# Substitutions in a minibinder for an archaeal B3/B4 domain protein

The target was a B3/B4 tRNA-binding domain-containing protein from Hadesarchaea archaeon: MRLDPRITSLYPGFLAGSAVVTGLTVETSVEGLEERKRAVLEAWGSRDLRELSPYSEFLRRMGLEEGAFPLRLWAEEARRGKFPARNNVLDSCVLASLEHLVPVGAHDLLKVRGEVEVTLSSGEGSLTLQDGSRITPRQGEIVLRDGEKLLASYGRGEGSGTRIGFETSGVLFVAWNAPGIPRGRVEEALRAVSTYARRYCGGHVEKVEILE

The starting design was a 66-residue minibinder: GYTIEDMLAAAVKFMKENKDKGYTFEELLEMFKAHLKEKGFTEDDVTEEEVKFEFKIIAEIQGVKV

Here is the predicted structure of the unmutated complex.
Amino acid sequence: MRLDPRITSLYPGFLAGSAVVTGLTVETSVEGLEERKRAVLEAWGSRDLRELSPYSEFLRRMGLEEGAFPLRLWAEEARRGKFPARNNVLDSCVLASLEHLVPVGAHDLLKVRGEVEVTLSSGEGSLTLQDGSRITPRQGEIVLRDGEKLLASYGRGEGSGTRIGFETSGVLFVAWNAPGIPRGRVEEALRAVSTYARRYCGGHVEKVEILE
Amino acid sequence: GYTIEDMLAAAVKFMKENKDKGYTFEELLEMFKAHLKEKGFTEDDVTEEEVKFEFKIIAEIQGVKV
């Protein structure tokens, strides 16, 4: 994975990182993971959404609305006692994100084409979201792309082009922060999702890296 | 007793303090296991396999060749 140096010039303190995990089995639920999901919801009952203010500020700098930001949506549901359950892989991402307040996404490795890059949107190209809607990321928005397509936008989250399904056996996990969020929280989020992938998805962690 | 979170915090600190001293990953791992034993961690607190797995991830994150 590469990080576009224009981003670190514009936004000192921005970090992105990844973990590559192979040999996974995707399942609807796993008992040990369900226990951890309940624990994070209990902790979130008393947390303050103002802990997300660095993300709100960063979204505004990119001209983006915070109401669609995935971490904020997950945190709001968690405060209501709700976990957006999908499968063990995606639930591991949500769990790590809620525990460390760092967005973590997942991409099916077999659907990635060429080198993955964290870069700035030109304002062109489309991203089909998980719900089927299509967007064009705003010019200057941070996006994830491969050699052929957009994979995610900072403001709206994961595209469907690398969707996790029951056939998925290899995953690229991607984490990124906002200025003001310390490197240590990105490290903790990547370590956490790597641990969950091993314990609850049966995966083997091939590589973990952080780019700055 | 100690938790896995206690071990993780110790591993991050230990790696930061020792990564630039010319040790191999295997040397760092053995030193860290000894450090945990000296602090009173037991196999019931965290298994040796859990320690190795987490220490390897922390090493990679901090740029140590594994």

The target site combined an arginine-rich helical face, including Arg191, Thr195, Arg198 and Arg199, with a strand carrying Val205 and Val208. The binder's third helix laid Phe53, Ile57, Ile58 and Ile61 against this surface, while its Glu50 and Glu54 formed salt bridges to target Arg199 and Arg191, respectively. From the binder's first helix, Leu8 also rested on Arg191.

All structures and binding effects here were computed, judged from predicted interfaces rather than measured. Each variant was compared with the reference, the best design up to that point.

## p.Ile4Phe/p.Leu29Phe/p.Thr42Asp/p.Glu50Asp

Together, p.Ile4Phe/p.Leu29Phe/p.Thr42Asp/p.Glu50Asp made the modelled interaction much stronger. The shorter acid at position 50 switched its salt bridge from target Arg199 to Arg198. Binder Phe53 and Ile57 gained packing against target Ser194, as did Ile61 against Arg191.

Ile4 had grazed target Arg199, but Phe4 made no lasting target contact, nor did position 29 in the second helix or position 42 in a loop. No single substitution could be credited, and all four were carried forward.

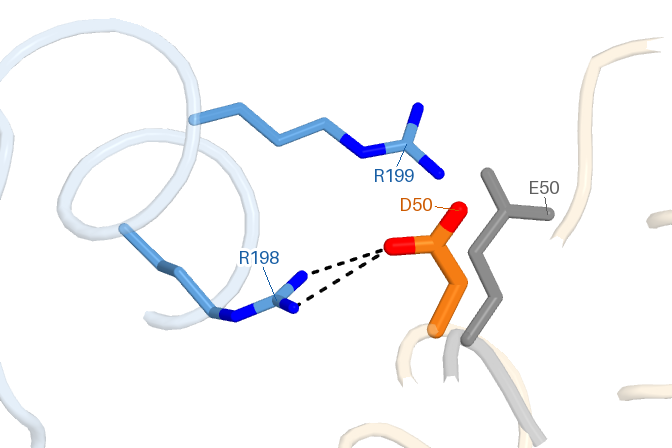
The p.Glu50Asp substitution beside target Arg198 and Arg199, with the old side chain gray, the new one orange and target residues blue. The close-ups each come from a single predicted structure, whose polar contacts are dashed; the text counts only contacts that most of the models share.

## p.Phe53Ser

The p.Phe53Ser variant ranked far worse. The binder's phenylalanine had covered target Ser194, Thr195, Arg198 and Val205, spanning helix and strand. With serine, the binder could not be placed reliably, perhaps because such a small side chain offered nothing in exchange for that packing.

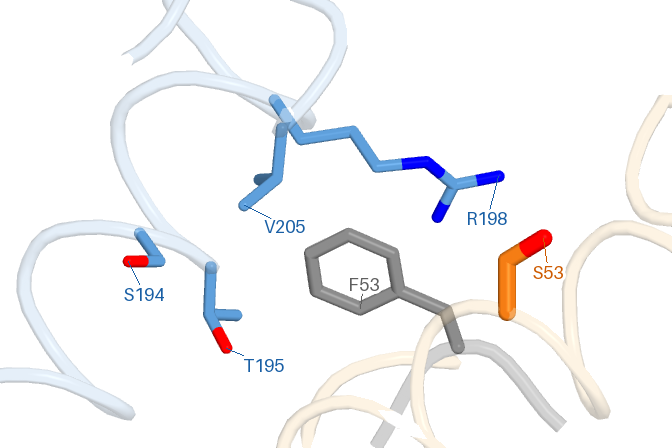
The p.Phe53Ser substitution with target Ser194, Thr195, Arg198 and Val205.

## p.Phe53His

Introducing a smaller, polar ring through p.Phe53His was predicted to be very harmful. The binder adopted a different pose, in which His53 only brushed target Arg191, away from phenylalanine's old partners. A ring alone was apparently not enough.

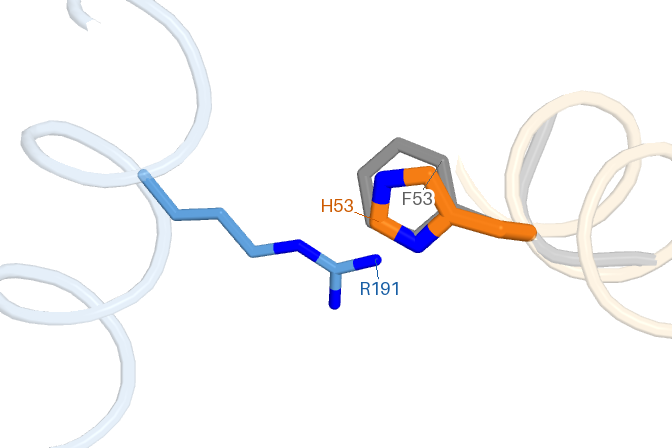
The p.Phe53His substitution near target Arg191, with the old binder laid onto the new pose.

## p.Phe53Tyr

With p.Phe53Tyr, the modelled interaction became much weaker. Tyrosine added only a hydroxyl, yet no dependable binding arrangement emerged. That group may have been hard to accommodate where phenylalanine had met the target's helix and strand.

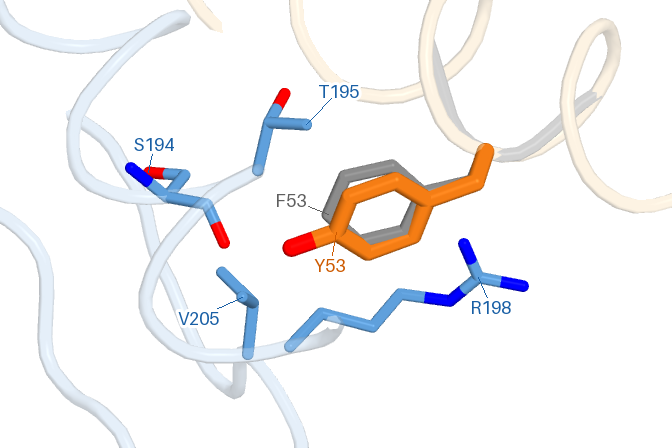
The p.Phe53Tyr variant overlaid on the earlier pose, with target Ser194, Thr195, Arg198 and Val205.

## p.Glu60Met

The third-helix substitution p.Glu60Met ranked better. Glutamate had only skimmed target Glu206, Lys207 and Val208, whereas methionine packed against Lys207 and Val208. A flexible, nonpolar side chain plausibly suited the valine and the hydrocarbon part of the lysine. Met60 joined the reference.

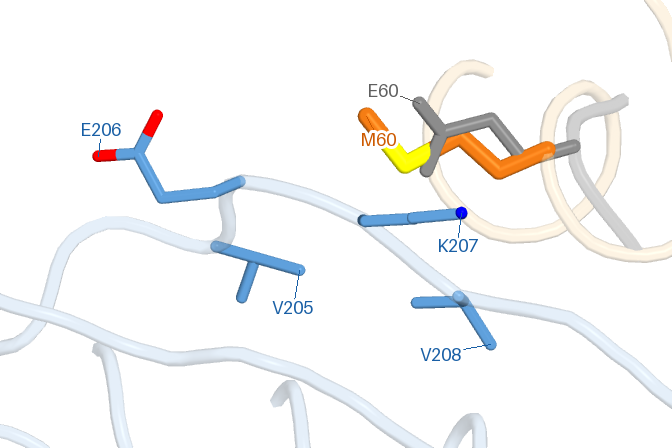
The p.Glu60Met substitution beside target Val205, Glu206, Lys207 and Val208.

## p.Ile61Lys

The prediction for p.Ile61Lys was a much weaker interaction. Binder Ile61 had nestled against target Glu187, Arg191 and Val208, and lysine left the binder's placement uncertain. Although lysine could in principle pair with Glu187, losing branched nonpolar packing and bringing positive charge near Arg191 probably cost more.

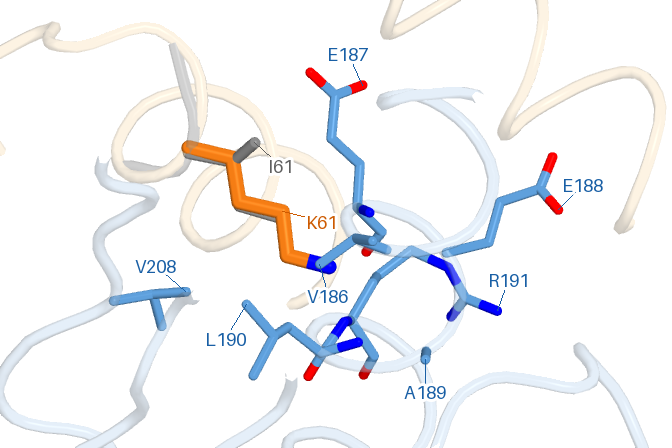
The p.Ile61Lys variant overlaid on the earlier pose, with target residues including Glu187, Leu190, Arg191 and Val208.

## p.Leu8Glu

In the first helix, p.Leu8Glu was predicted to be harmful. Leucine had leaned on target Arg191, but glutamate hardly reached it and formed no salt bridge. Binder Ile61 gained a backbone hydrogen bond to target Arg183, which evidently did not compensate. Placing an acid near an arginine did not guarantee a pair.

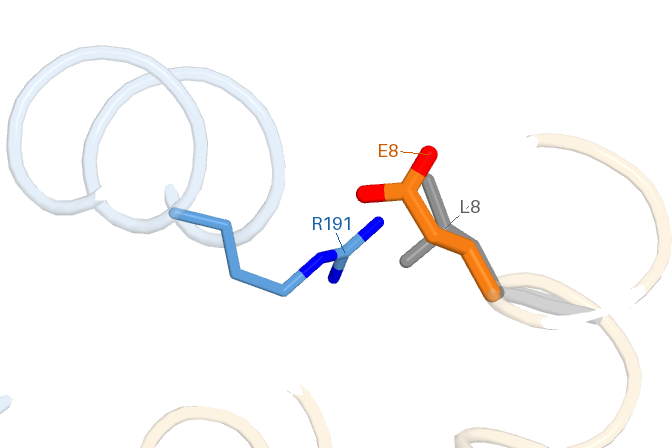
The p.Leu8Glu substitution next to target Arg191.

## p.Phe53Tyr alongside Met60

Tried on the reference containing Met60, p.Phe53Tyr ranked far worse. This time tyrosine hydrogen-bonded to the target backbone at Ser194 and Val205 and packed against Arg198, His204 and Val205. Binder Lys56 also bonded to the Val205 backbone.

However, the ring's packing against Ser194 and Thr195 was gone, and binder Ile57 lost target Val208. The new hydrogen bonds may have come at the expense of overall fit.

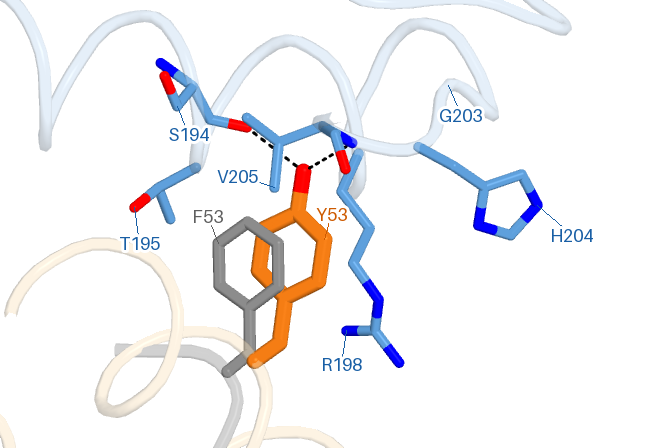
The p.Phe53Tyr substitution with target residues including Ser194, Arg198, His204 and Val205.

## p.Leu8Tyr

The modelled interaction weakened sharply with p.Leu8Tyr. Tyrosine still lay against target Arg191, but binder Ile58 and Ile61 lost that arginine, and Ile57 lost target Ser194. The bulkier residue seemed to keep its own contact while disturbing those of the third helix.

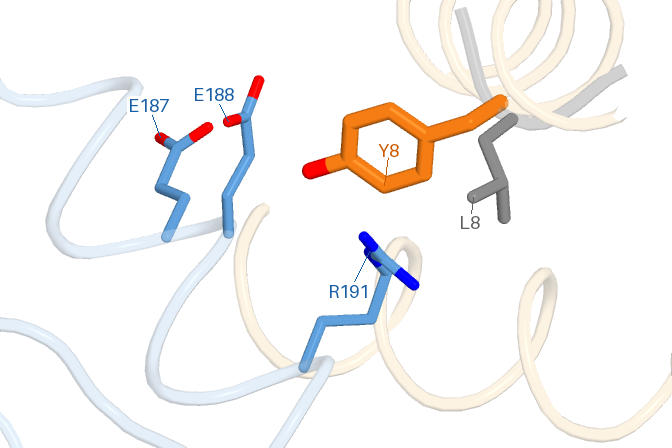
The p.Leu8Tyr substitution with target Glu187, Glu188 and Arg191.

## p.Glu54Gln

Removing a third-helix charge with p.Glu54Gln was predicted to be very harmful. Glu54 had formed a salt bridge with target Arg191 while hydrogen-bonding to and packing against Thr195. Glutamine has nearly the same shape, yet gave no trustworthy pose, suggesting that the charge mattered.

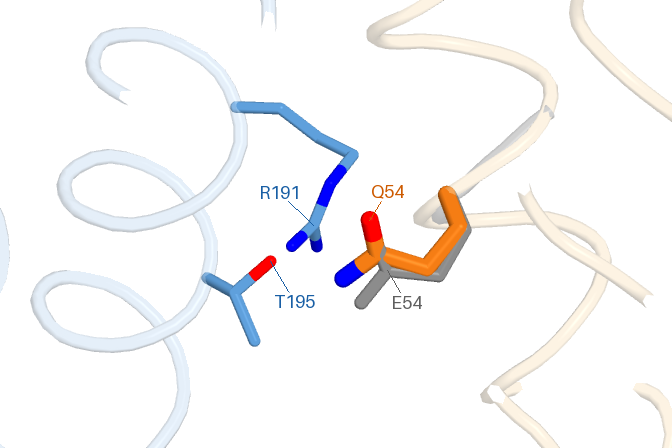
The p.Glu54Gln variant overlaid on the earlier pose, with target Arg191 and Thr195.

## p.Leu8Met/p.Phe53Asn/p.Glu54Tyr/p.Ile61Gln

The combination p.Leu8Met/p.Phe53Asn/p.Glu54Tyr/p.Ile61Gln ranked far worse. It replaced three binder residues that touched target Arg191, along with the ring at position 53, and the complex could not be modelled with confidence. Losing the acid at 54 was a plausible contributor, but the effects could not be separated.

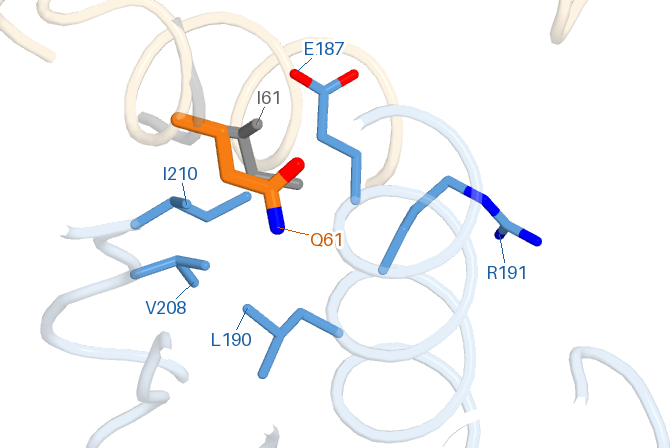
The p.Ile61Gln substitution, with the variant overlaid on the earlier pose, near target Glu187, Leu190, Arg191, Val208 and Ile210.

## p.Glu54His

A much weaker modelled interaction followed p.Glu54His. The binder found no convincing pose once glutamate's links to target Arg191 and Thr195 were removed. Histidine can form hydrogen bonds but normally carries no negative charge, which again pointed to a need for an acid.

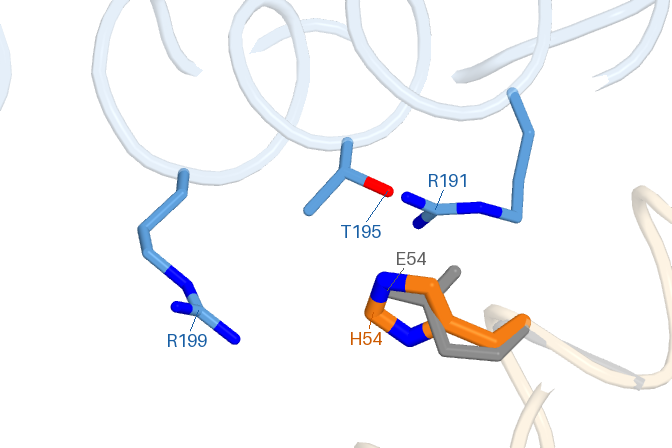
The p.Glu54His variant overlaid on the earlier pose, with target Arg191, Thr195 and Arg199.

## p.Leu8Lys/p.Phe53Ser/p.Lys56Arg/p.Ile58Val

As a group, p.Leu8Lys/p.Phe53Ser/p.Lys56Arg/p.Ile58Val ranked far worse. Lys8 sat near the like charge of target Arg36, Ser53 retained only Arg198 among phenylalanine's partners, and the shorter Val58 scarcely met Arg191. Arg56 turned a glancing contact with target Val205 into a hydrogen bond to its backbone.

Elsewhere, binder Glu5 paired with target Arg36, Glu54 traded Arg191 for Arg198, and Ile57 lost Val208. Repulsion and thinner packing may have outweighed the gains, though no one substitution could be blamed.

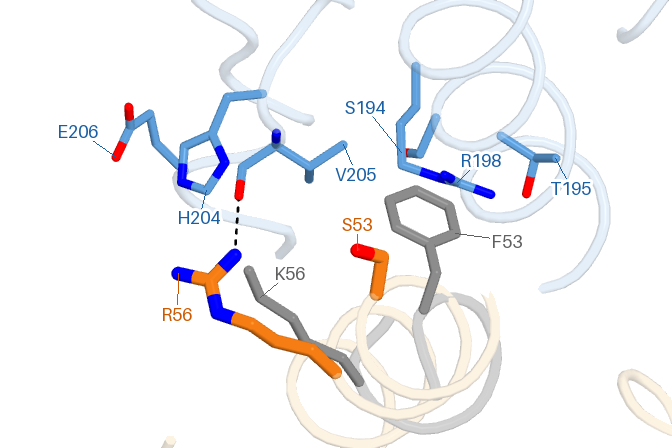
The p.Phe53Ser/p.Lys56Arg substitutions with target residues including Ser194, Thr195, Arg198 and Val205.

## p.Phe53Glu

The substitution p.Phe53Glu was predicted to be helpful. Glutamate kept only the packing against target Arg198, but contacts shifted around it. Binder Phe4 settled against target Thr195 and Arg199, and binder Glu5 formed a salt bridge with target Arg36. Meanwhile, Leu8 lost its packing on Arg191, Glu54 paired with Arg198 instead of Arg191, and Ile57 lost Val208.

Position 53 therefore did not require a ring. An acid may have suited the positive surroundings and supported this rearrangement in a way that serine, histidine and tyrosine could not. Glu53 was carried forward.

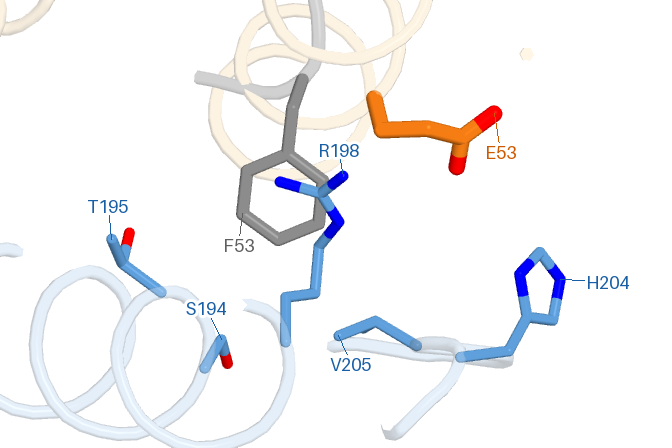
The p.Phe53Glu substitution with target Ser194, Thr195, Arg198, His204 and Val205.

## p.Asp50Phe

With p.Asp50Phe, the design ranked far worse. The ring packed against target Arg198 and Arg199, and binder Glu54 added packing on Arg198, but aspartate's salt bridge to that arginine disappeared. Binder Lys16 and Gln62 also lost polar links to target Glu187, and Ile57 lost Arg191. The acid probably helped position the wider interface.

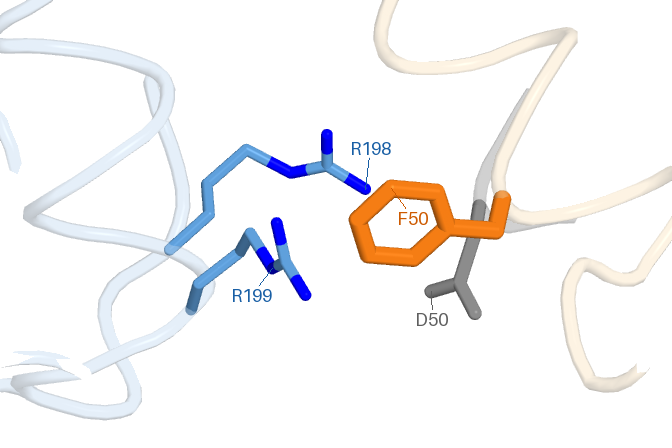
The p.Asp50Phe substitution beside target Arg198 and Arg199.

## p.Glu54Lys

The charge reversal p.Glu54Lys greatly weakened the modelled interaction. In this reference, Glu54 held target Thr195 and formed a salt bridge with Arg198. Lysine yielded no reliable pose, consistent with losing the acid and possibly adding repulsion from nearby arginines.

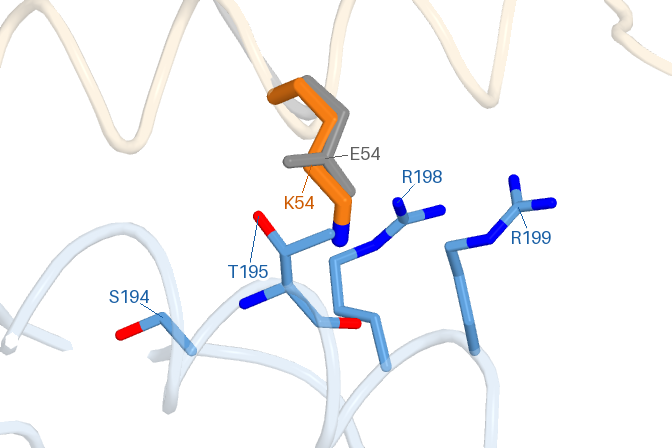
The p.Glu54Lys variant overlaid on the earlier pose, with target Ser194, Thr195, Arg198 and Arg199.

## p.Phe4Asp

The first-helix variant p.Phe4Asp ranked worse. Binder Asp4 and Asp50 both gained salt bridges to target Arg199, but the ring's packing against Thr195 and Arg199 was lost. Here, covering the surface appeared to be worth more than extra charge pairing.

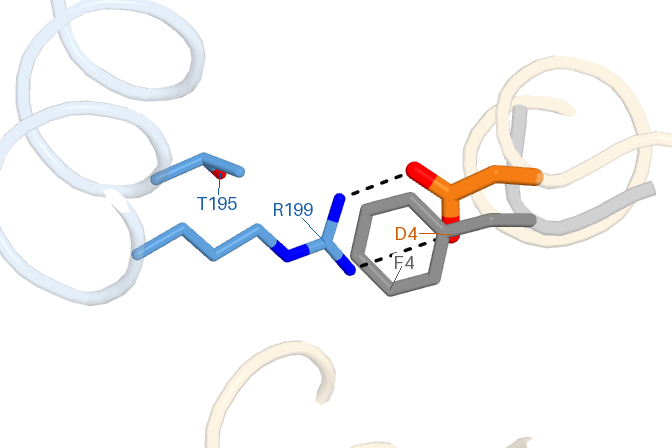
The p.Phe4Asp substitution with target Thr195 and Arg199.

## p.Phe4Tyr

Adding a hydroxyl through p.Phe4Tyr was predicted to be harmless, leaving the ranking about the same. Tyrosine kept the packing on target Arg199 and hydrogen-bonded to Arg198, but no longer rested on Thr195. The exchange seemed roughly even, and the reference kept Phe4.

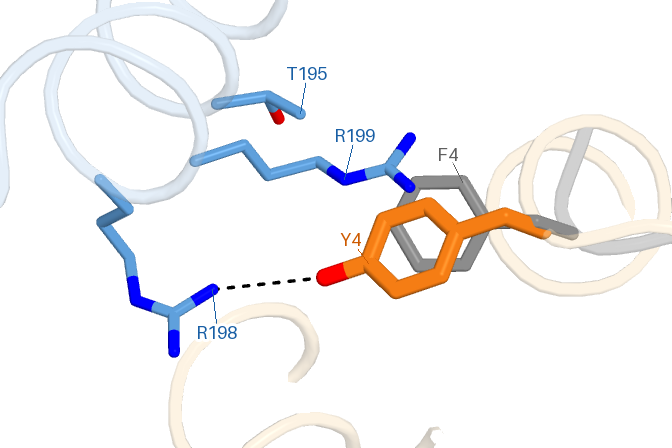
The p.Phe4Tyr substitution with target Thr195, Arg198 and Arg199.

## The resulting design

The best design carried p.Ile4Phe/p.Leu29Phe/p.Thr42Asp/p.Glu50Asp/p.Phe53Glu/p.Glu60Met. It ranked far better than the start, and its interface was predicted with confidence.

Its sequence was: GYTFEDMLAAAVKFMKENKDKGYTFEELFEMFKAHLKEKGFDEDDVTEEDVKEEFKIIAMIQGVKV

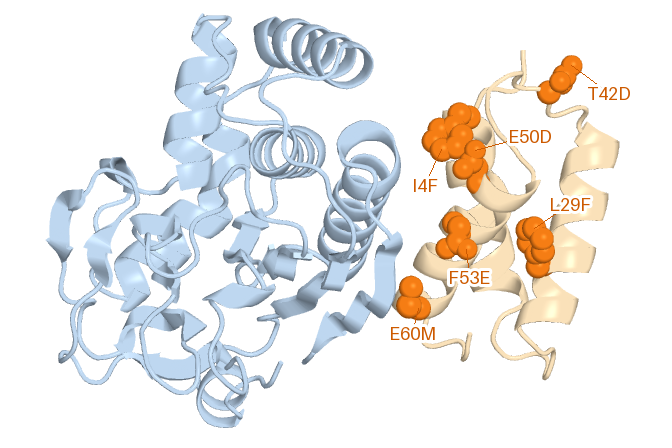
The final complex, with the target pale blue, the binder pale orange and side chains that differ from the start as orange spheres.

## What the predictions favored

The predictions favored acids at binder positions 50, 53 and 54, facing target Arg198. Asp50 and Glu54 supplied salt bridges, Glu54 also hydrogen-bonded to Thr195, and Glu53 lay against the arginine. Further polar links joined binder Glu5 to target Arg36, and binder Lys16 and Gln62 to target Glu187.

Further along the third helix, they favored nonpolar side chains. Ile57, Ile58 and Ile61 gathered around target Arg191, with Ile57 reaching Val205 and Ile61 reaching Leu190 and Val208, although positions 57 and 58 were never changed alone. Met60 extended the packing onto target Lys207 and Val208. On the first helix, either phenylalanine or tyrosine at position 4 suited target Arg199.

The changes to avoid, by these predictions, were removing the acid at 50 or 54, putting serine, histidine or tyrosine at 53, and introducing lysine at 61, aspartate at 4, or glutamate or tyrosine at 8. Even on this arginine-rich surface, an added acid was not always favored, and new polar contacts often failed to repay lost packing.